Nanobody designs against a DUF3240 domain-containing protein

The target is a DUF3240 domain-containing protein from a Gammaproteobacteria bacterium.

Target sequence: MNDTEALVTLNVPPDLEEQIVDWLLAREDGTGFTSFPVYGHSTSHAGLSPTEQVTGRQRRQQFQIQIRADNVNAFIDNVRQSFGAAGIHYWVLPLTLGGHLAAPT

Starting nanobody, numbered sequentially along the chain: DVQLVESGGGLVNPGGSLRLSCAASGRSFSLYVMGWFRQAPGKEREFVVAINGNGDTFDAVSLEGRFTISRDNAKNTVYLQINSLRPEDTAVYYCASLILLGVSGSYIRAKVYYWGQGTLVTVSS

Backbone model:
């Protein structure tokens, strides 16, 4: 299981996109990630801006980070240190397989 | 967009205390790590202390716990309480909005996104 990888998904407020990118790029483990905009939908108004409360739709930036499974707890702890009050929603999926198909030289 | 305005600096006798304030403008104050830096004459700006949105604090080890940070999210304000002031604490103190890139042992790495204008603290005999 120590060789197993996981996909960590972070669902963050758009105002923090730059900060999350900078934080991920500064990690010493060289972890890559992808990101894309999403809309969150909730029956609760907790954490919504005044505009989001009117529209009923919550704009978020979603990040997907592939890391080793045995590093997940430390990764989440590090996110909490820097962004703990930011209303980040996260979940973790085990990966059956992952890799990089290198281009021919 | 965040604007930071410090206040509360001044002239203080050695052994005294001072409380600095930093009023933040802009939305999402509670989302950021807030911190204090200082720059003494002829020296580089150095990290003093930070507080995240949860209220956890991160101190420069060399300052011996004389610097206490707090935040009031309802007022968008960060405070720095400086106790047992010494002449070497004379510096311009800057409020900052930042992220913590690494907190390992005695070392704190941060990237600052917004700086205040600074407030001068002078400690004299």
């Amino acid at each position: 299981m120590n060789d197993t990888e996981a996909l960590v998904t972070l669902n963050v407020p758009p105002d923090l996109e730059e900060q999350i990118v900078d934080w991920l790029l500064a990690r010493e483990d060289g972890t890559g990630f992808t990101s894309f905009p999403v809309y969150g939908h909730s029956t609760s108004h907790a954490g919504l801006s005044p505009t989001e409360q009117v529209t009923g739709r919550q704009r978020r930036q979603q990040f997907q980070i592939q890391i080793r499974a045995d590093n997940v707890n430390a990764f989440i702890d590090n996110v909490r240190q820097s962004f703990g009050a930011a209303g980040i929603h996260y979940w973790v999926l085990p990966l059956t397989l992952g890799g990089h198909l290198a281009a021919p030289t | 967009d965040v604007q930071l305005v410090e206040s509360g600096g001044g002239l203080v006798n050695p052994g005294g205390s001072l409380r600095l304030s930093c009023a933040a403008s802009g939305r999402s104050f509670s989302l950021y790590v807030m911190g204090w830096f200082r720059q003494a004459p002829g020296k580089e700006r150095e990290f003093v202390v930070a507080i995240n949105g949860n209220g956890d604090t991160f101190d420069a080890v060399s300052l011996e716990g004389r610097f206490t940070i707090s935040r009031d999210n309802a007022k968008n304000t960060v405070y720095l309480q400086i106790n047992s002031l010494r002449p070497e604490d004379t510096a311009v103190y800057y409020c900052a909005s930042l992220i913590l890139l690494g907190v390992s042992g005695s070392y704190i790495r941060a990237k600052v996104y917004y700086w205040g204008q600074g407030t001068l603290v002078t400690v004299s005999s």

All structures and binding effects described here are computed predictions, not measurements.

Design 1. For binding to the target, S28R with I99E is predicted to be detrimental. In the incumbent, the starting nanobody, S28 in CDR1 hydrogen-bonds to target D15, and I99 in CDR3 rests against target Q19, W23 and F83. The variant cannot be placed reliably. Burying a charge beside aromatic rings is a plausible cost, though either edit could be responsible.

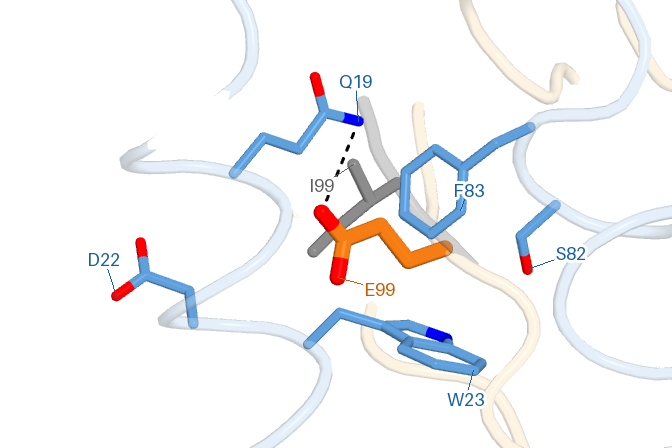
I99E near target Q19, D22, W23, S82 and F83, with the old side chain gray, the new one orange and target residues blue. Each close-up shows one of several predicted models, with close polar atoms joined by dashes; the discussion ignores those that don't recur across predictions.

Design 2. The R27K variant is predicted to bind about as well as the incumbent. Binder R27 in CDR1 forms a salt bridge with target D15, while lysine keeps the charge but finds no lasting partner. The bridge appears dispensable here.

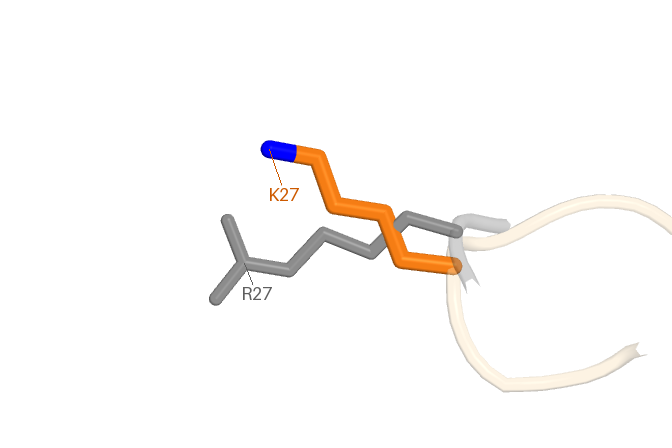
R27K, with the old binder laid onto the new pose and no target residue close enough to draw.

Design 3. Predicted affinity for F58S with L101W is severely compromised. In the incumbent, F58 in CDR2 lies against target Q81, and L101 in CDR3 against target W23 and A26. No dependable pose emerges. Serine may give up useful surface, tryptophan may crowd the target helix, or both.

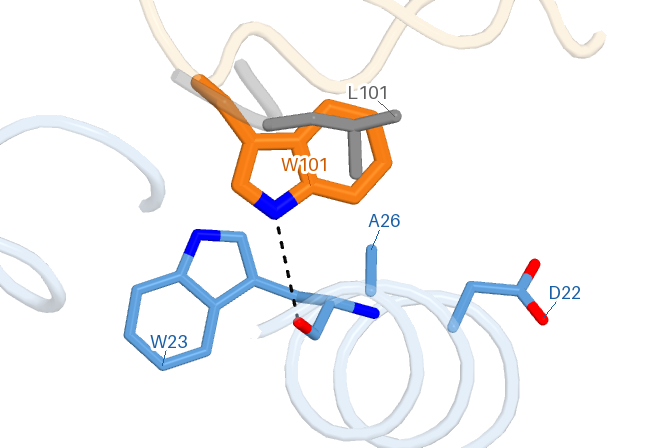
L101W near target D22, W23 and A26.

Design 4. Set against the incumbent, N52L is judged equivalent in predicted binding. This CDR2 position trades a hydrogen bond to the backbone of target Q81 for nonpolar contact with target F83. Binder S28 and L31 gain contact with target D15 and P13, respectively, while binder N54 and L100 lose hydrogen bonds to target A85 and W23. Gains and losses seem to cancel.

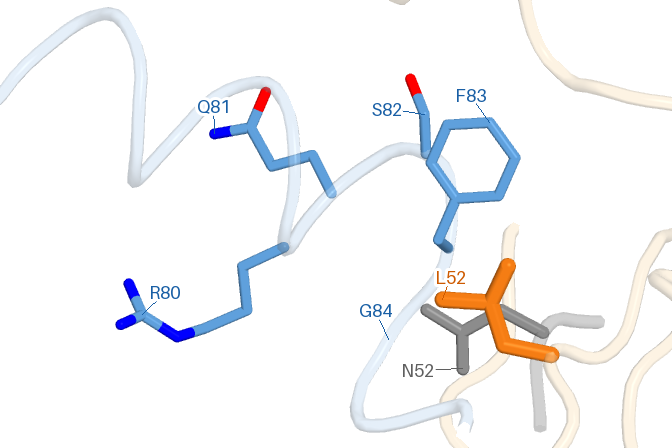
N52L near target R80, Q81, S82, F83 and G84.

Design 5. L100Y is expected to be detrimental to binding. Binder L100 in CDR3 hydrogen-bonds through its backbone to target W23 and S82, and the variant's placement is uncertain. Tyrosine has the same backbone atoms, so its larger ring may be keeping the loop from seating.

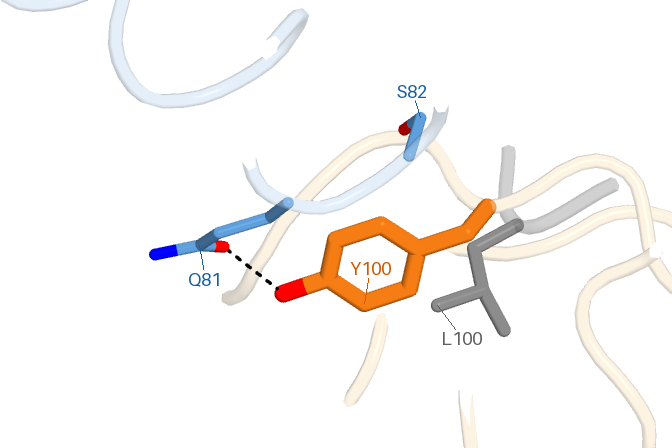
L100Y near target Q81 and S82.

Design 6. The variant with Y32S and K111R is modelled as a weaker binder than the incumbent. Y32 in CDR1 had leaned on target Q19, and K111 in CDR3 had lain against target D22 in a salt bridge. The new pose is unreliable. Arginine preserves the charge, so the lost ring or the reshaped cation may be the cost.

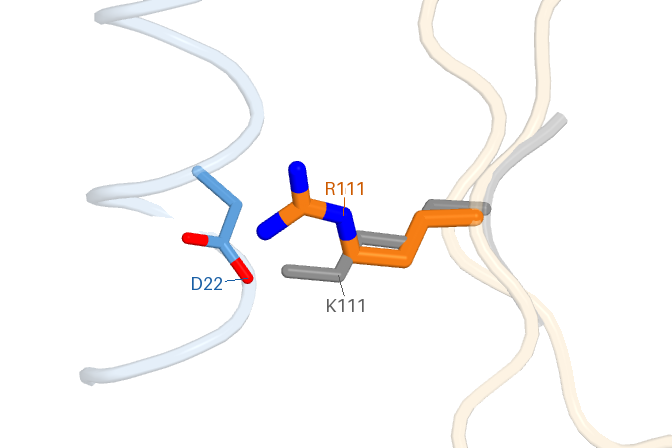
K111R near target D22, with the variant laid onto the earlier design's pose.

Design 7. Predicted affinity for K111T with Y113F is heavily compromised. In the incumbent, Y113 in CDR3 touches target E18 and Q19 and joins binder K111 in bonding to target D22. The variant has no trustworthy pose. Removing both the charge and the hydroxyl probably leaves that aspartate unsatisfied.

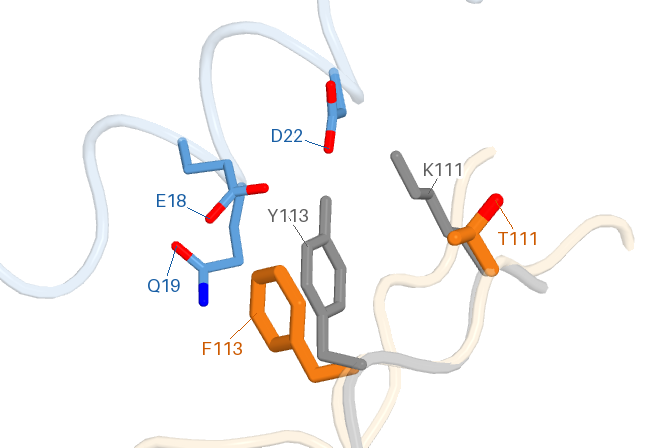
Y113F and K111T near target E18, Q19 and D22, with the variant laid onto the earlier design's pose.

Design 8. Compared with the incumbent, R27K with Y32H comes out about equal in predicted binding. Binder K27 only grazes target D15, where arginine made a salt bridge. H32 hydrogen-bonds to target Q19, where tyrosine rested against it. Since R27K alone is also neutral, a smaller polar ring seems acceptable at position 32.

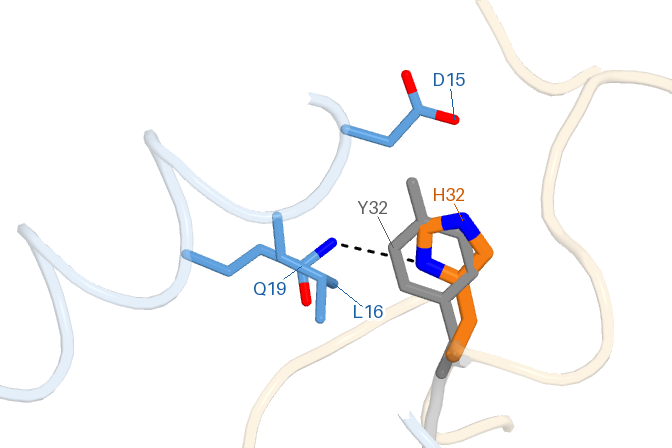
Y32H near target D15, L16 and Q19.

Design 9. For binding, S28K with S30G is predicted to be neutral. Binder S28 gives up its hydrogen bond to target D15, and S30 its faint contact with target A85. Neither replacement engages the target consistently, suggesting that these CDR1 serines contribute little.

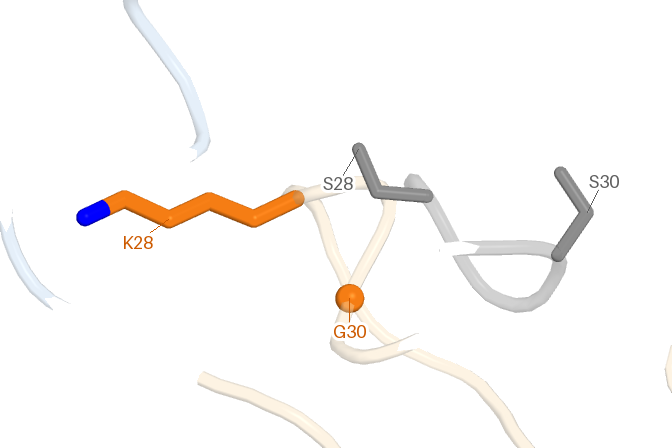
S28K and S30G, with the old binder laid onto the new pose and no target residue close enough to draw.

Design 10. The I99V variant is predicted to be a stronger binder and becomes the incumbent. Valine meets the same target residues as isoleucine, Q19, W23 and F83, and binder L100 loses its backbone hydrogen bond to target W23. The contacts do not explain the gain, though a side chain one carbon smaller may fit more easily.

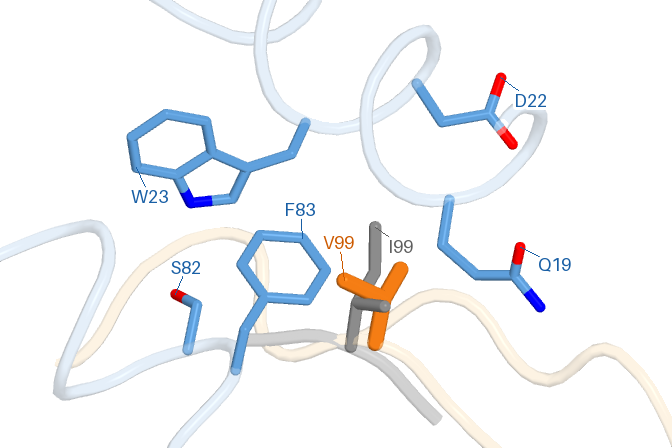
I99V near target Q19, D22, W23, S82 and F83.

Design 11. Predicted affinity for L31E with K111H is badly compromised. In the incumbent, L31 in CDR1 nestles against target P13, L16 and A86, and K111 pairs with target D22. No reliable complex emerges. Glutamate brings negative charge to a nonpolar patch near target D15, and the mostly uncharged histidine is a poor substitute in a salt bridge; either could hurt.

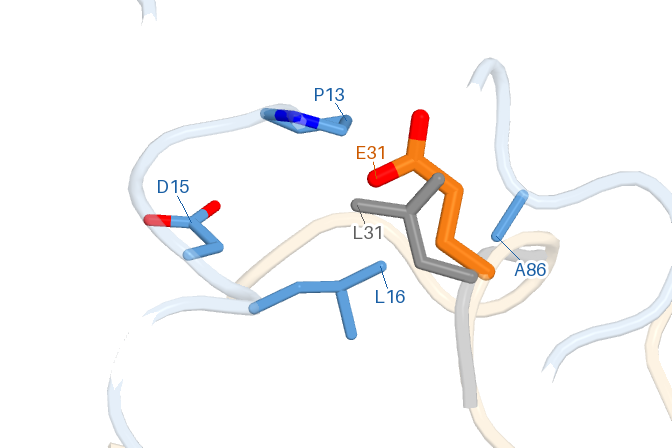
L31E near target P13, D15, L16 and A86, with the variant laid onto the earlier design's pose.

Design 12. Weighed against the incumbent, N54L with L101F is judged worse in predicted binding. N54 in CDR2 had touched target G84 and A85, hydrogen-bonding to the latter's backbone, and binder L101 had touched target A26. The variant's pose is uncertain. As in design 3, an aromatic at position 101 accompanies a loss, but neither design isolates it.

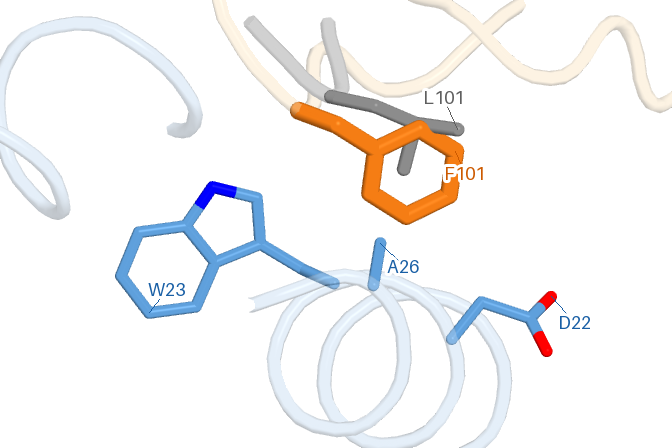
L101F near target D22, W23 and A26, with the variant laid onto the earlier design's pose.

Design 13. For binding, N54A with G102P is predicted to be beneficial, and both edits carry forward. Binder A54 stays against target G84 and A85, with a backbone-to-backbone hydrogen bond to G84 replacing the bond to A85. In CDR3, G102 had no steady partner, whereas proline meets target W23, A26 and R27 and may stiffen the loop. Binder R27 bridges to target D15 and L100 regains its bond to target W23, while binder V103 leaves target Q81 and R109 loses a hydrogen bond to target A26. The credit cannot be divided between the edits.

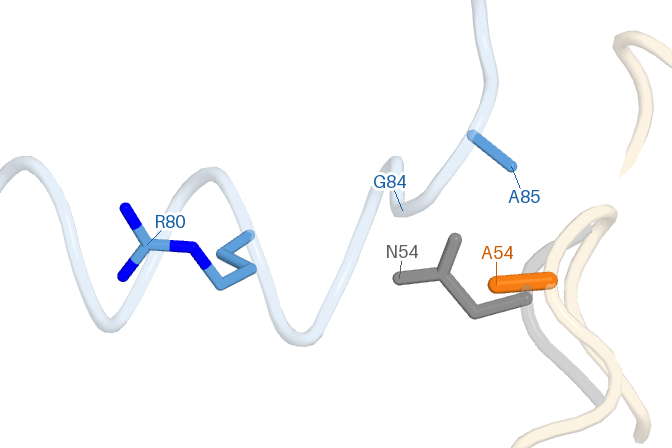
N54A near target R80, G84 and A85.

Design 14. The V99I variant is predicted to bind more weakly than the incumbent. Isoleucine adds target W23 to valine's contacts with Q19 and F83, while binder S28 loses touch with target D15. This reversal agrees with design 10 and suggests that fit matters more here than added contact.

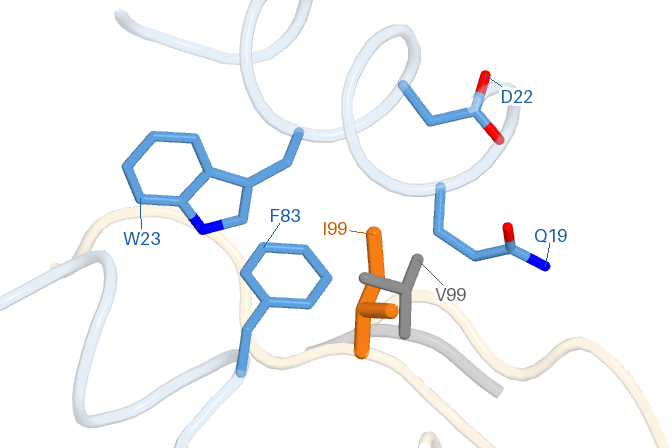
V99I near target Q19, D22, W23 and F83.

Design 15. Predicted affinity for N52I with V99Q is sharply compromised. Binder N52 had bonded to the backbone of target Q81, and V99 had sat against target Q19 and F83. The variant cannot be positioned with confidence. Leucine was tolerated at position 52 earlier, so the longer, polar glutamine is the likelier culprit, though this remains an inference.

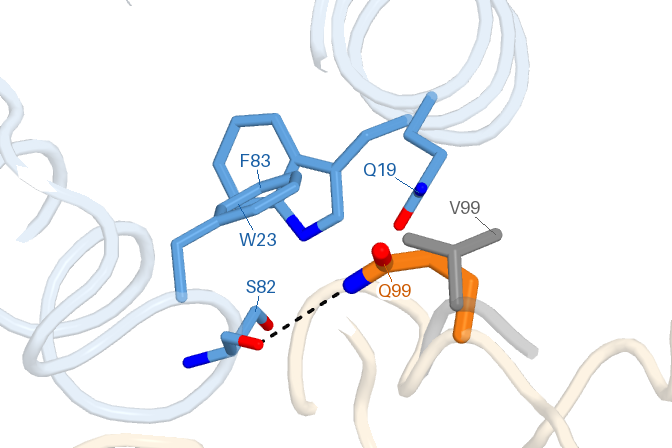
V99Q near target Q19, W23, S82 and F83.

Design 16. Against the incumbent, L31R with Y32F is judged better in predicted binding, and both edits are kept. Binder R31 retains leucine's contacts with target P13, L16 and A86, adding a salt bridge to D15 and a hydrogen bond to the A86 backbone. Its long stem seems to cover the nonpolar patch while its tip reaches polar partners. Binder F32 spans target D15, L16 and Q19, where tyrosine in the incumbent touched only L16. Binder S28 lets go of target D15. Either edit may supply the gain.

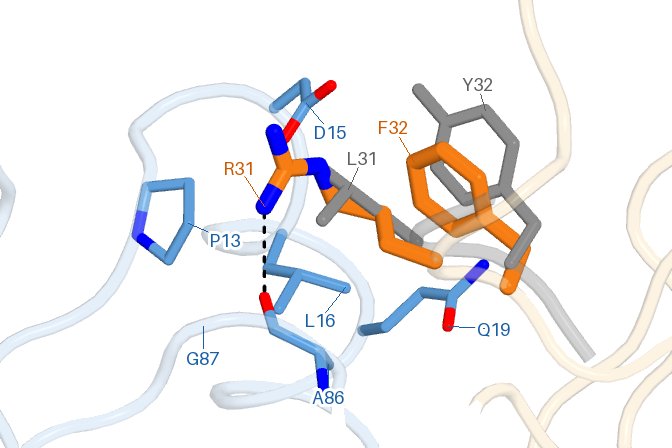
L31R and Y32F near target P13, D15, L16, Q19, A86 and G87.

Design 17. V99I with A110F is expected to be detrimental to binding. Binder I99 touches target Q19, D22 and W23 in place of valine's Q19 and F83, and binder P102 loses target A26. Position 110 in CDR3 has no stable target contact before or after. Given design 14, isoleucine is the likelier cause.

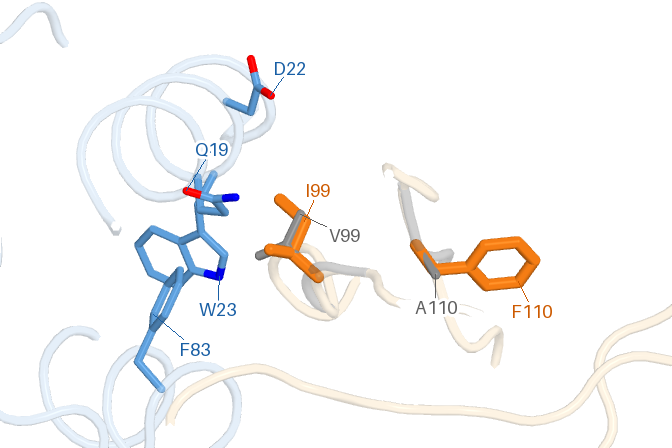
V99I and A110F near target Q19, D22, W23 and F83.

Design 18. The variant with A54Q and F58Y is modelled as a weaker binder than the incumbent. Binder Q54 keeps the backbone bond to target G84 and adds contact with A85. Binder Y58 hydrogen-bonds to the backbone of target Q81, a residue phenylalanine rested against. Binder R27 loses its bridge to target D15, but that looked dispensable earlier, so the contacts leave the decline unexplained.

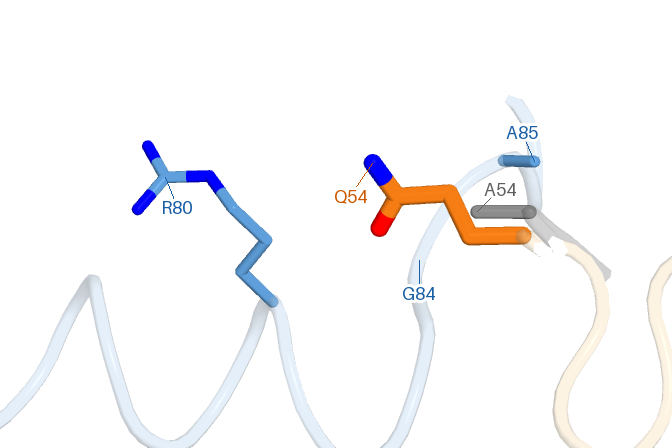
A54Q near target R80, G84 and A85.

The best overall is design 16, carrying L31R, Y32F, N54A, I99V and G102P. It is predicted to bind far better than the start, with moderate confidence in the modelled interface.

Final sequence: DVQLVESGGGLVNPGGSLRLSCAASGRSFSRFVMGWFRQAPGKEREFVVAINGAGDTFDAVSLEGRFTISRDNAKNTVYLQINSLRPEDTAVYYCASLVLLPVSGSYIRAKVYYWGQGTLVTVSS

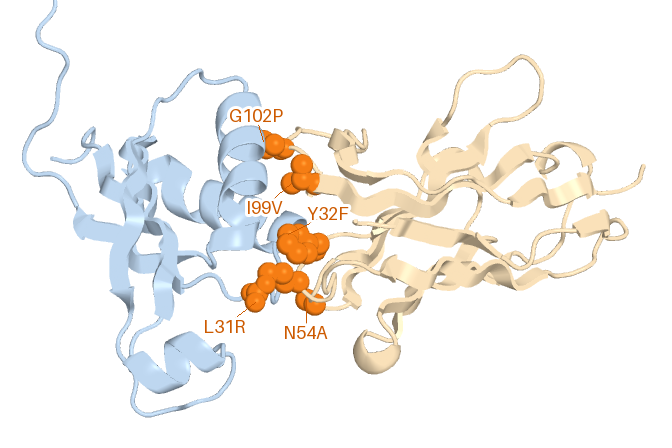
The final complex, with the target pale blue, the binder pale orange and side chains that differ from the start as orange spheres.

The predictions favor a compact, nonpolar CDR3 against the target's helices. Valine at binder position 99, beside target Q19 and F83, has the clearest support, beating isoleucine in both directions. L100 bonds through its backbone to target W23 and S82 and fares better than tyrosine. From paired edits, the predictions also favor L101 and P102 near target A26, and the cation of K111 and hydroxyl of Y113 at target D22.

In CDR1, they favor R31 reaching across target P13, L16 and A86 to D15, with the F32 ring alongside. In CDR2, they favor a small A54 against target G84 and F58 against target Q81. Binder positions 27, 28, 30 and 52 tolerate some change. The edits to avoid, mostly seen in combination, put larger or polar side chains at 99, aromatics at 100 or 101 or an acid at 31, or remove the partners of target D22.